# Exploring a nanobody's interface with a YbjN domain-containing protein

The target is a YbjN domain-containing protein from Burkholderiales.

Target sequence: MAEAIRAAGCAVTPVERDGVIHLQSASHGVGFQVLWGNVMSPGRFADLTMSCAMRVQAGTLPEGLLGEWHRAKRFARAAQHGDFVALELDIVAAGGITQANLQVMMQLWVQMMGEFFLHLRSYSPAKSA

Starting nanobody, numbered sequentially along the chain: QVQLQESGGGLVQAGGSLRLTCALSERTLGYYTLGWFRQPPGKEREFVASLNGRNGITHYTDSVKGRFTISRDNAENTLYLQMNSLKTEDTAVYYCAAEFEHLINPGGEYDYWGQGTQVTVSS

A model of the two together, with the target as the first chain:
Amino acid sequence: MAEAIRAAGCAVTPVERDGVIHLQSASHGVGFQVLWGNVMSPGRFADLTMSCAMRVQAGTLPEGLLGEWHRAKRFARAAQHGDFVALELDIVAAGGITQANLQVMMQLWVQMMGEFFLHLRSYSPAKSA
Amino acid sequence: QVQLQESGGGLVQAGGSLRLTCALSERTLGYYTLGWFRQPPGKEREFVASLNGRNGITHYTDSVKGRFTISRDNAENTLYLQMNSLKTEDTAVYYCAAEFEHLINPGGEYDYWGQGTQVTVSS
Repeated sequence: MAEAIRAAGCAVTPVERDGVIHLQSASHGVGFQVLWGNVMSPGRFADLTMSCAMRVQAGTLPEGLLGEWHRAKRFARAAQHGDFVALELDIVAAGGITQANLQVMMQLWVQMMGEFFLHLRSYSPAKSA
Repeated sequence: QVQLQESGGGLVQAGGSLRLTCALSERTLGYYTLGWFRQPPGKEREFVASLNGRNGITHYTDSVKGRFTISRDNAENTLYLQMNSLKTEDTAVYYCAAEFEHLINPGGEYDYWGQGTQVTVSS
């Protein structure tokens, strides 16, 4: 996984929290993480999720923001969870996955992050000034 | 905003058992790493156990392995800490905590904390 992140032109930092090693990176000046999914066997995961999250000021997104994203975009989903909004892209690795596919998925993730930030900006009153 | 409230603390004899309960206001526990921490008298707050909401993986500090079990009930929006074979050194205020797993900060505190519940183990 770390090599696919580097191949997409992003730095990668392993981070330990509570005995678990996470991968952290950034694109477009915004951080993202790799979240490990369902366990297949000790040390082996069936899936993983790229995640970019940020705290939502005032606790609510502009009306229609998420609905329009899902109406217009593929691949990455966006949702609000409590005080946070997250963009997510799942990768299923069960059954096998090639390094080339992983690199393509990472490039797609970087593209979706960029599109999401432009989407968020279109709802920001401060940017319209 | 996620609110957490602990219950189930109290006075118990060494070798006894207690079950702590943490009620959470968030309905989607699968997006959080959930944790129990404790603050012994006159000491810093310390990690006890965690449960990753996405994959169910648990971690324990060495001093509680084999005696404490962290678990959850998604239908009840609750986190549990089953404490067996209690020792006097387990005396502390116990806190539940939640961290939104999509924004993990190295060396940072969990995002949301309960008020704490006192556990006192007498010999």

All structures and effects described here are computed, not measured in experiments.

## 1. What does T33S do in CDR1?

The starting nanobody is the first template, the design that each candidate modifies and is compared with until a better one takes over. Its T33 has no stable contact with the target. Even so, T33S is predicted to bind more weakly, and the template stays. The candidate has no reliable binding pose, and the contacts do not explain why a methyl group should matter here.

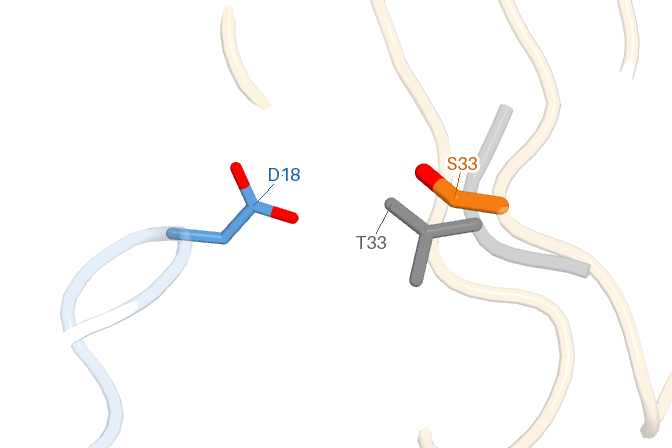
T33S near target D18, with the old side chain in gray, the new one in orange and target residues in blue. Here and below, any dashes link polar atoms that lie close in one sampled model; the text follows the consensus of the predictions, so the two can differ.

## 2. How do Y31E, P106S and Y112R fare together?

In the nanobody, CDR1's Y31 rests against target H81, while in CDR3, P106 lies against target V15 and Y112 hydrogen-bonds to target D83. The replacements are expected to hurt badly. No dependable complex emerges. Giving up three rings may cost too much shape complementarity, though their separate effects are unknown.

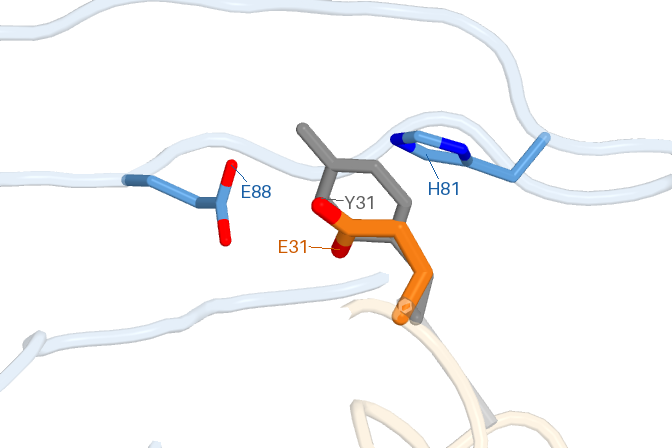
Y31E with target H81 and E88.

## 3. What happens with T28S?

The nanobody's T28, in CDR1, only grazes target H81. With serine there, predicted binding is essentially unchanged, so the template is kept. S28 gains a hydrogen bond to H81, but the nanobody's H59 loses contact with target G19, and the two may offset each other.

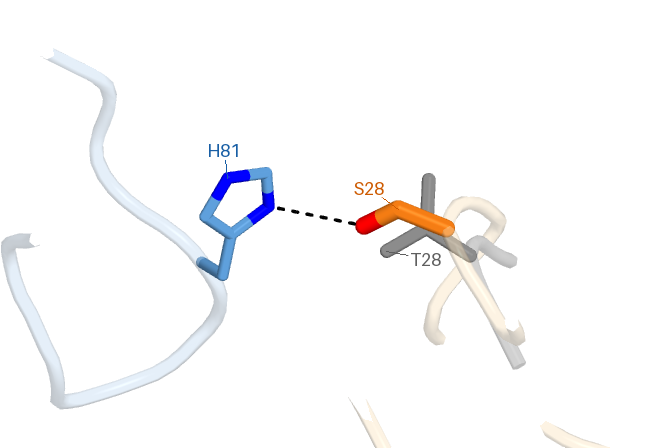
T28S beside target H81.

## 4. What about T28S with N52A and I104P?

Alongside T28 and its light touch on target H81, this candidate changes CDR2's N52, which has no lasting target contact, and CDR3's I104, whose backbone hydrogen-bonds to target Q24. It is predicted to bind much more tightly and becomes the template, with all three replacements.

The pose shifts. A52 just brushes target D18, and P104 skims target R17 and Q33. CDR1 becomes more engaged: S28 lies against target H81 and hydrogen-bonds to it, Y31 bonds to target R77, and Y32 and E26 bond to the backbones of target H81 and G82, respectively. The nanobody's R54 gives up a salt bridge with target E88 but escapes the like charge of R77, and its N55 loses a bond to target W36.

Proline restricts the backbone and may steady CDR3 in this arrangement. Since T28S alone makes no difference, the gain probably needs N52A, I104P or both.

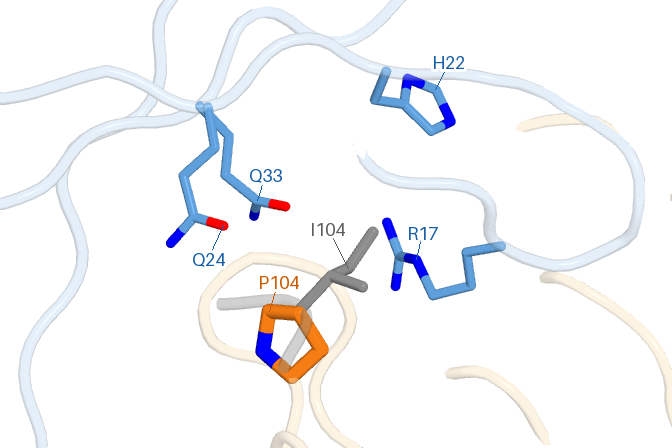
I104P with target R17, H22, Q24 and Q33.

## 5. Where do R54F, H59R and H102N lead?

In CDR2, R54 hydrogen-bonds to target T49 and the backbone of L35 and W36, and H59 leans on target D18. CDR3's H102 nestles against target L35, S51 and E88, bonding to S51 and, through its own backbone, to Q33. Much weaker binding is predicted, and the candidate is dropped. Its placement is uncertain. Phenylalanine cannot supply arginine's hydrogen bonds, and asparagine covers less surface than histidine, so either could contribute.

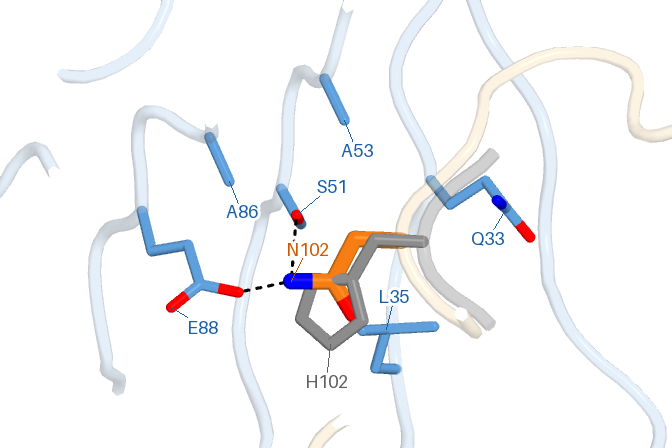
H102N among target Q33, L35, S51 and E88.

## 6. What is the effect of Y31Q, T33Y and D111M?

The nanobody's Y31 now hydrogen-bonds to target R77 and E88 and lies against H81 and E88. Its T33 grazes target R17 and D18, and CDR3's D111 touches target F84. This set is expected to hurt considerably.

Q31 keeps only the H81 contact, Y33 meets R17, and M111 still touches F84. Elsewhere, the nanobody's Y32 loses its bond to H81, and its L103 leaves target A53 and M54. The new R17 contact seems a poor trade for these losses.

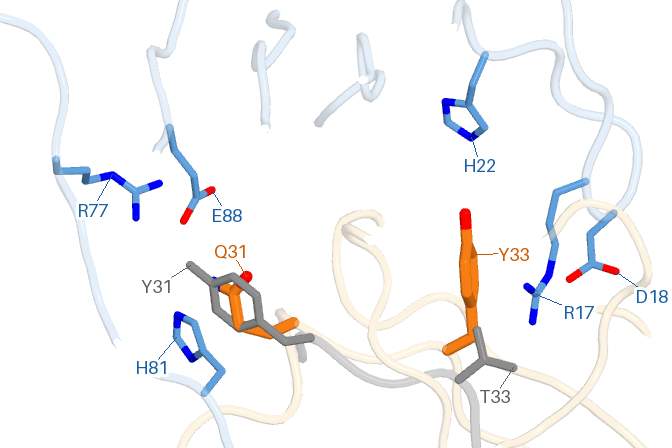
Y31Q and T33Y with target R17, D18, R77, H81 and E88.

## 7. How does the nanobody respond to Y31H, R54G and Y112L?

These positions span all three binding loops: Y31 bonds to target R77 and E88, R54 to target L35, W36 and T49, and Y112 to target D83 while also resting on F84. The candidate is predicted to bind far more weakly. It finds no convincing pose, plausibly because histidine has a shorter reach than tyrosine, and neither glycine nor leucine offers side-chain hydrogen bonds.

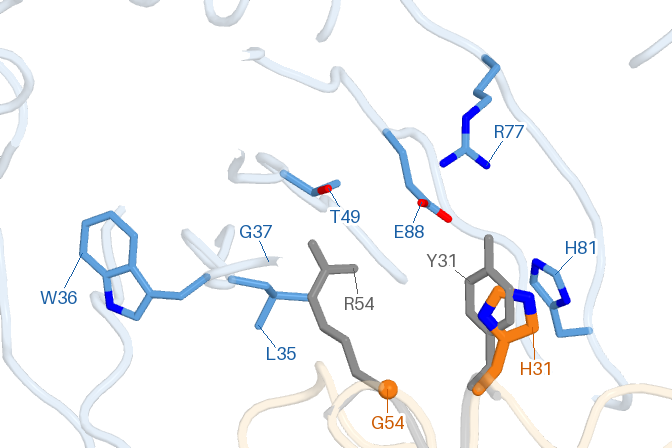
R54G and Y31H laid onto the template's pose, with target L35, W36, T49, R77 and E88.

## 8. What does E26F change?

E26, in the nanobody's CDR1, hydrogen-bonds to the backbone of target G82. Replacing it with phenylalanine is expected to help, and this candidate is the new template.

F26 itself makes no persistent target contact. Instead, the nanobody's V2 settles against G82 and its F100 against target A53, while its Q1 loses a backbone bond to target D83. The benefit may be indirect, through reshaping the loop or removing a negative charge from the region of D83, but the contacts do not settle this.

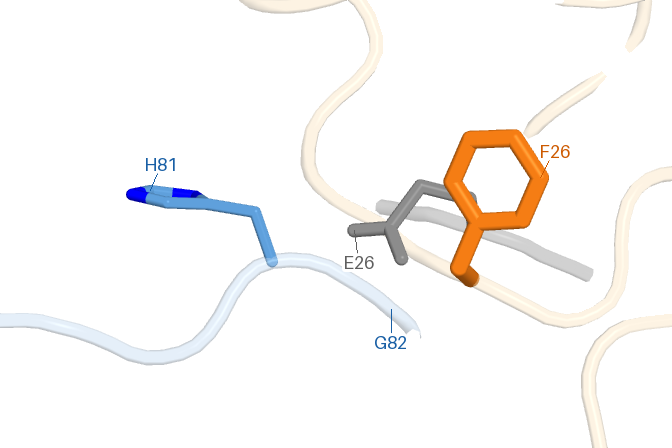
E26F near target H81 and G82.

## 9. What comes of Y32M, R54W and L103M?

The nanobody's Y32 lies against target H81 and bonds to its backbone, and R54 bonds to target L35, W36 and T49. L103, in CDR3, covers target A53, M54 and F84. Together the replacements are expected to hurt greatly, so the template stands. The binding mode is unresolved. Methionine preserves hydrophobicity but not shape, and tryptophan is probably a poor substitute for arginine's flexible, polar reach.

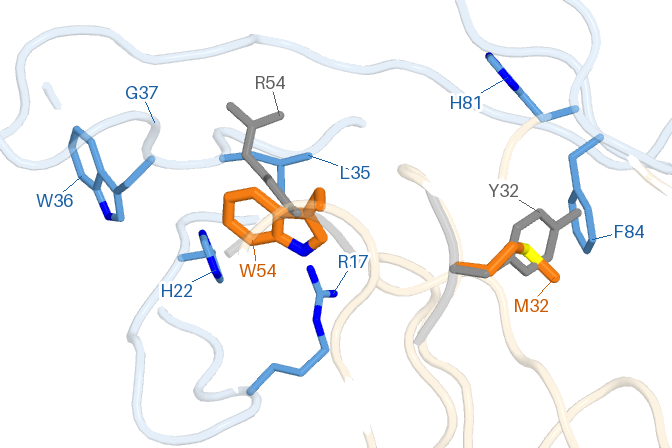
R54W and Y32M laid onto the template's pose, with target L35, W36, H81 and F84.

## 10. How does Y112E fare?

The nanobody's Y112 rests on target D83 and F84 and hydrogen-bonds to D83's side chain and backbone. With glutamate, the nanobody is predicted to bind much more weakly. E112 forms a salt bridge with target R55, but it also puts a negative charge near D83 and gives up the tyrosine's contacts. Repulsion and lost packing likely outweigh the new ion pair.

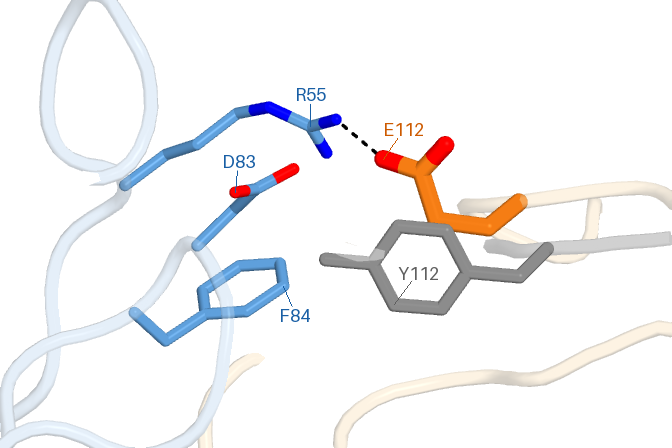
Y112E with target R55, D83 and F84.

## 11. What follows from F26E, L103G and D111P?

The nanobody's F26 has no regular target partner, L103 covers target A53, M54 and F84, and D111 touches F84 and now forms a salt bridge with target R55. The prediction is for far weaker binding, with no trustworthy pose. Since candidate 4 binds in the model with E26, suspicion falls mainly on the other two: glycine leaves a hydrophobic patch uncovered, and proline removes a charge while constraining the backbone.

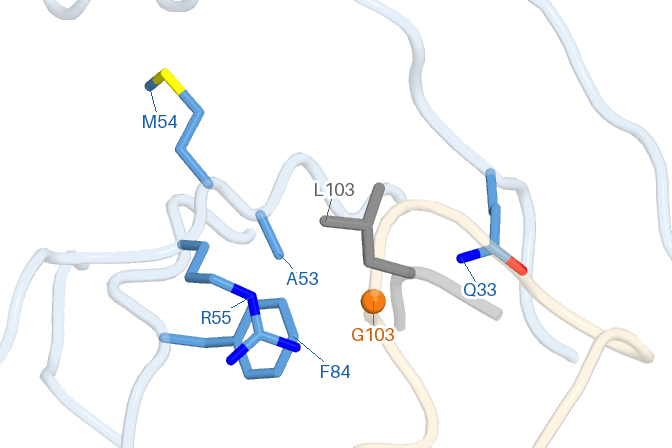
L103G with target A53, M54 and F84.

## 12. What do Y31R, F100L and H102L do together?

Three nanobody rings change here. Y31 bonds to target R77 and E88, F100 sits against target A53, H81 and F84, and H102 fits among target L35, S51 and E88. The combination is expected to hurt severely. No well-defined complex forms, perhaps because leucine cannot reproduce a flat ring or histidine's bond to S51, and arginine brings a positive charge toward R77.

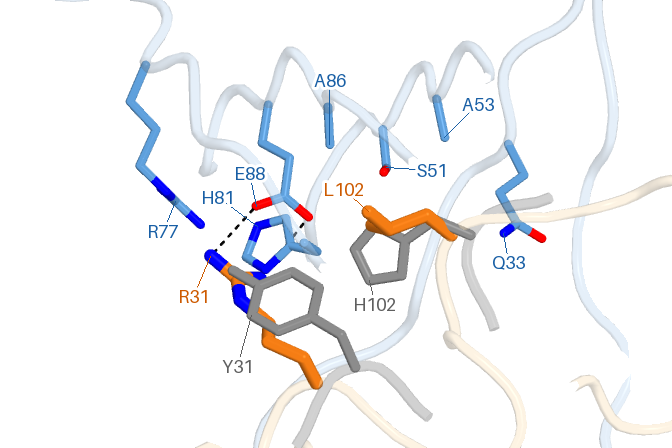
H102L and Y31R with target Q33, S51, R77, H81 and E88.

## 13. What about Y32H, R54D and Y112L?

The nanobody's Y32 bonds to the backbone of target H81, R54 to target L35, W36 and T49, and Y112 to target D83. This candidate is predicted to bind much more weakly and is set aside. Its pose is unclear. Aspartate is short and cannot donate hydrogen bonds as arginine does, and both tyrosine hydroxyls are gone, so several losses may add up.

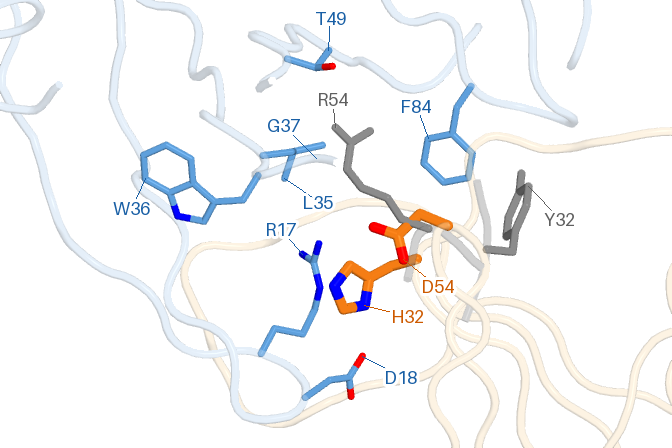
R54D and Y32H laid onto the template's pose, with target L35, W36, T49 and F84.

## 14. How do R54Y, L103N and Y112Q play out?

In the template, R54 bonds along target L35 and W36, while L103 and Y112 both lean on target F84. The replacements are expected to hurt substantially, leaving no credible pose. Asparagine and glutamine can hydrogen-bond but probably suit F84's nonpolar ring poorly, and tyrosine may not match arginine's bonding geometry.

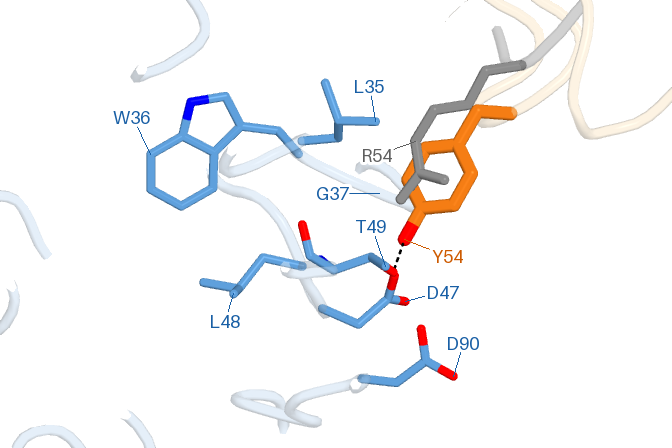
R54Y with target L35, W36, G37 and T49.

## 15. What happens with R54Y, P104I and Y112V?

Besides R54, with its bonds to target L35, W36 and T49, and Y112, bonded to target D83, this candidate changes P104, which lightly touches target R17 and Q33. Far weaker binding is predicted, without a reliable arrangement. Because two well-connected residues change too, the result cannot reveal how much the proline contributes.

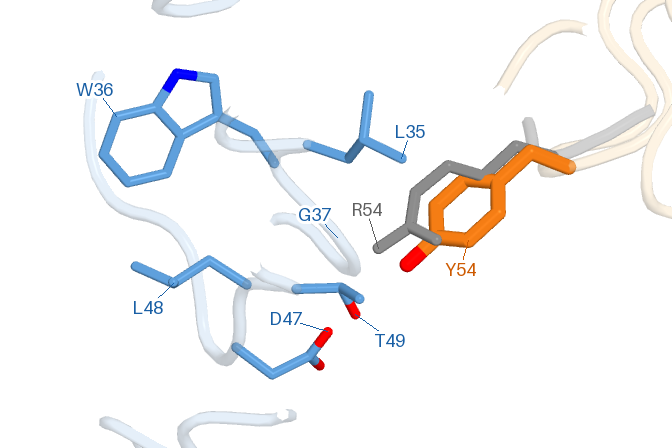
R54Y beside target L35, W36, D47 and T49.

## 16. What does Y31R do alone?

The nanobody's Y31 hydrogen-bonds to target R77 and E88 and lies against H81. Arginine here is predicted to bind much more weakly, so the template remains.

R31 keeps the H81 contact and forms a salt bridge with E88, but sits close to the positive R77. The nanobody's S28 and V2 lose their target contacts, although its F100 and E101 pick up target A86 and L35, respectively. Tyrosine's neutral hydroxyl can both donate and accept hydrogen bonds, which likely suits a site flanked by opposite charges.

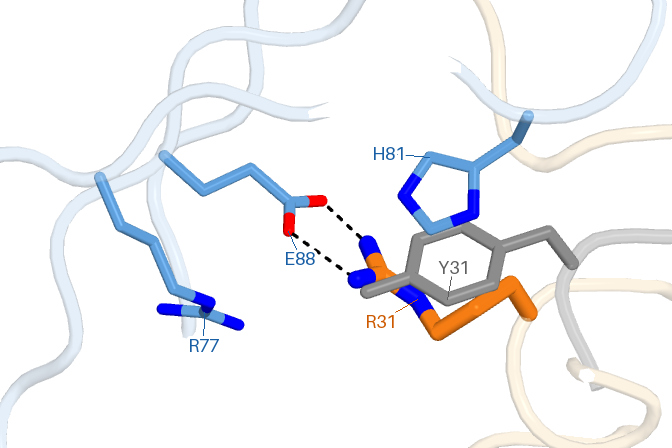
Y31R with target R77, H81 and E88.

## What this target wants from a binder

The best design is candidate 8, carrying E26F, T28S, N52A and I104P. It has a confidently modelled interface and is predicted to bind much more tightly than the starting nanobody.

Final sequence: QVQLQESGGGLVQAGGSLRLTCALSFRSLGYYTLGWFRQPPGKEREFVASLAGRNGITHYTDSVKGRFTISRDNAENTLYLQMNSLKTEDTAVYYCAAEFEHLPNPGGEYDYWGQGTQVTVSS

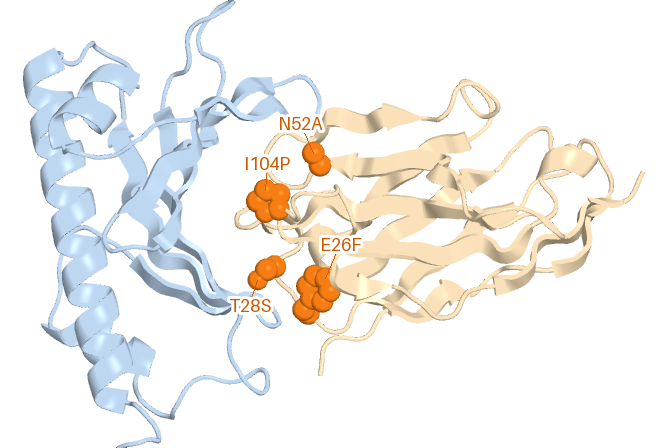
The whole final complex, with the target in pale blue, the nanobody in pale orange and side chains that differ from the start as orange spheres.

The predictions favor tyrosine at nanobody positions 31 and 112, the first bridging target R77 and E88 and the second engaging target D83 and F84. A charged replacement at either is expected to hurt badly, despite gaining a salt bridge.

They also favor surrounding target H81 with the nanobody's S28, Y32 and F100, and covering target A53 and F84 with the hydrophobic F100 and L103. The nanobody's R54 supplies long-reaching hydrogen-bond donors at target L35, W36 and T49, its H102 a polar ring at target S51, and its D111 a negative charge for target R55. Evidence for these roles is less direct, since none but position 28 is changed alone.

Keep F26, and keep A52 and P104 together with S28, even though the first three hardly touch the target. Avoid placing like charges beside target R77 or D83, stripping nonpolar cover from target F84, or assuming that a residue with little contact, such as the nanobody's T33, is free to change.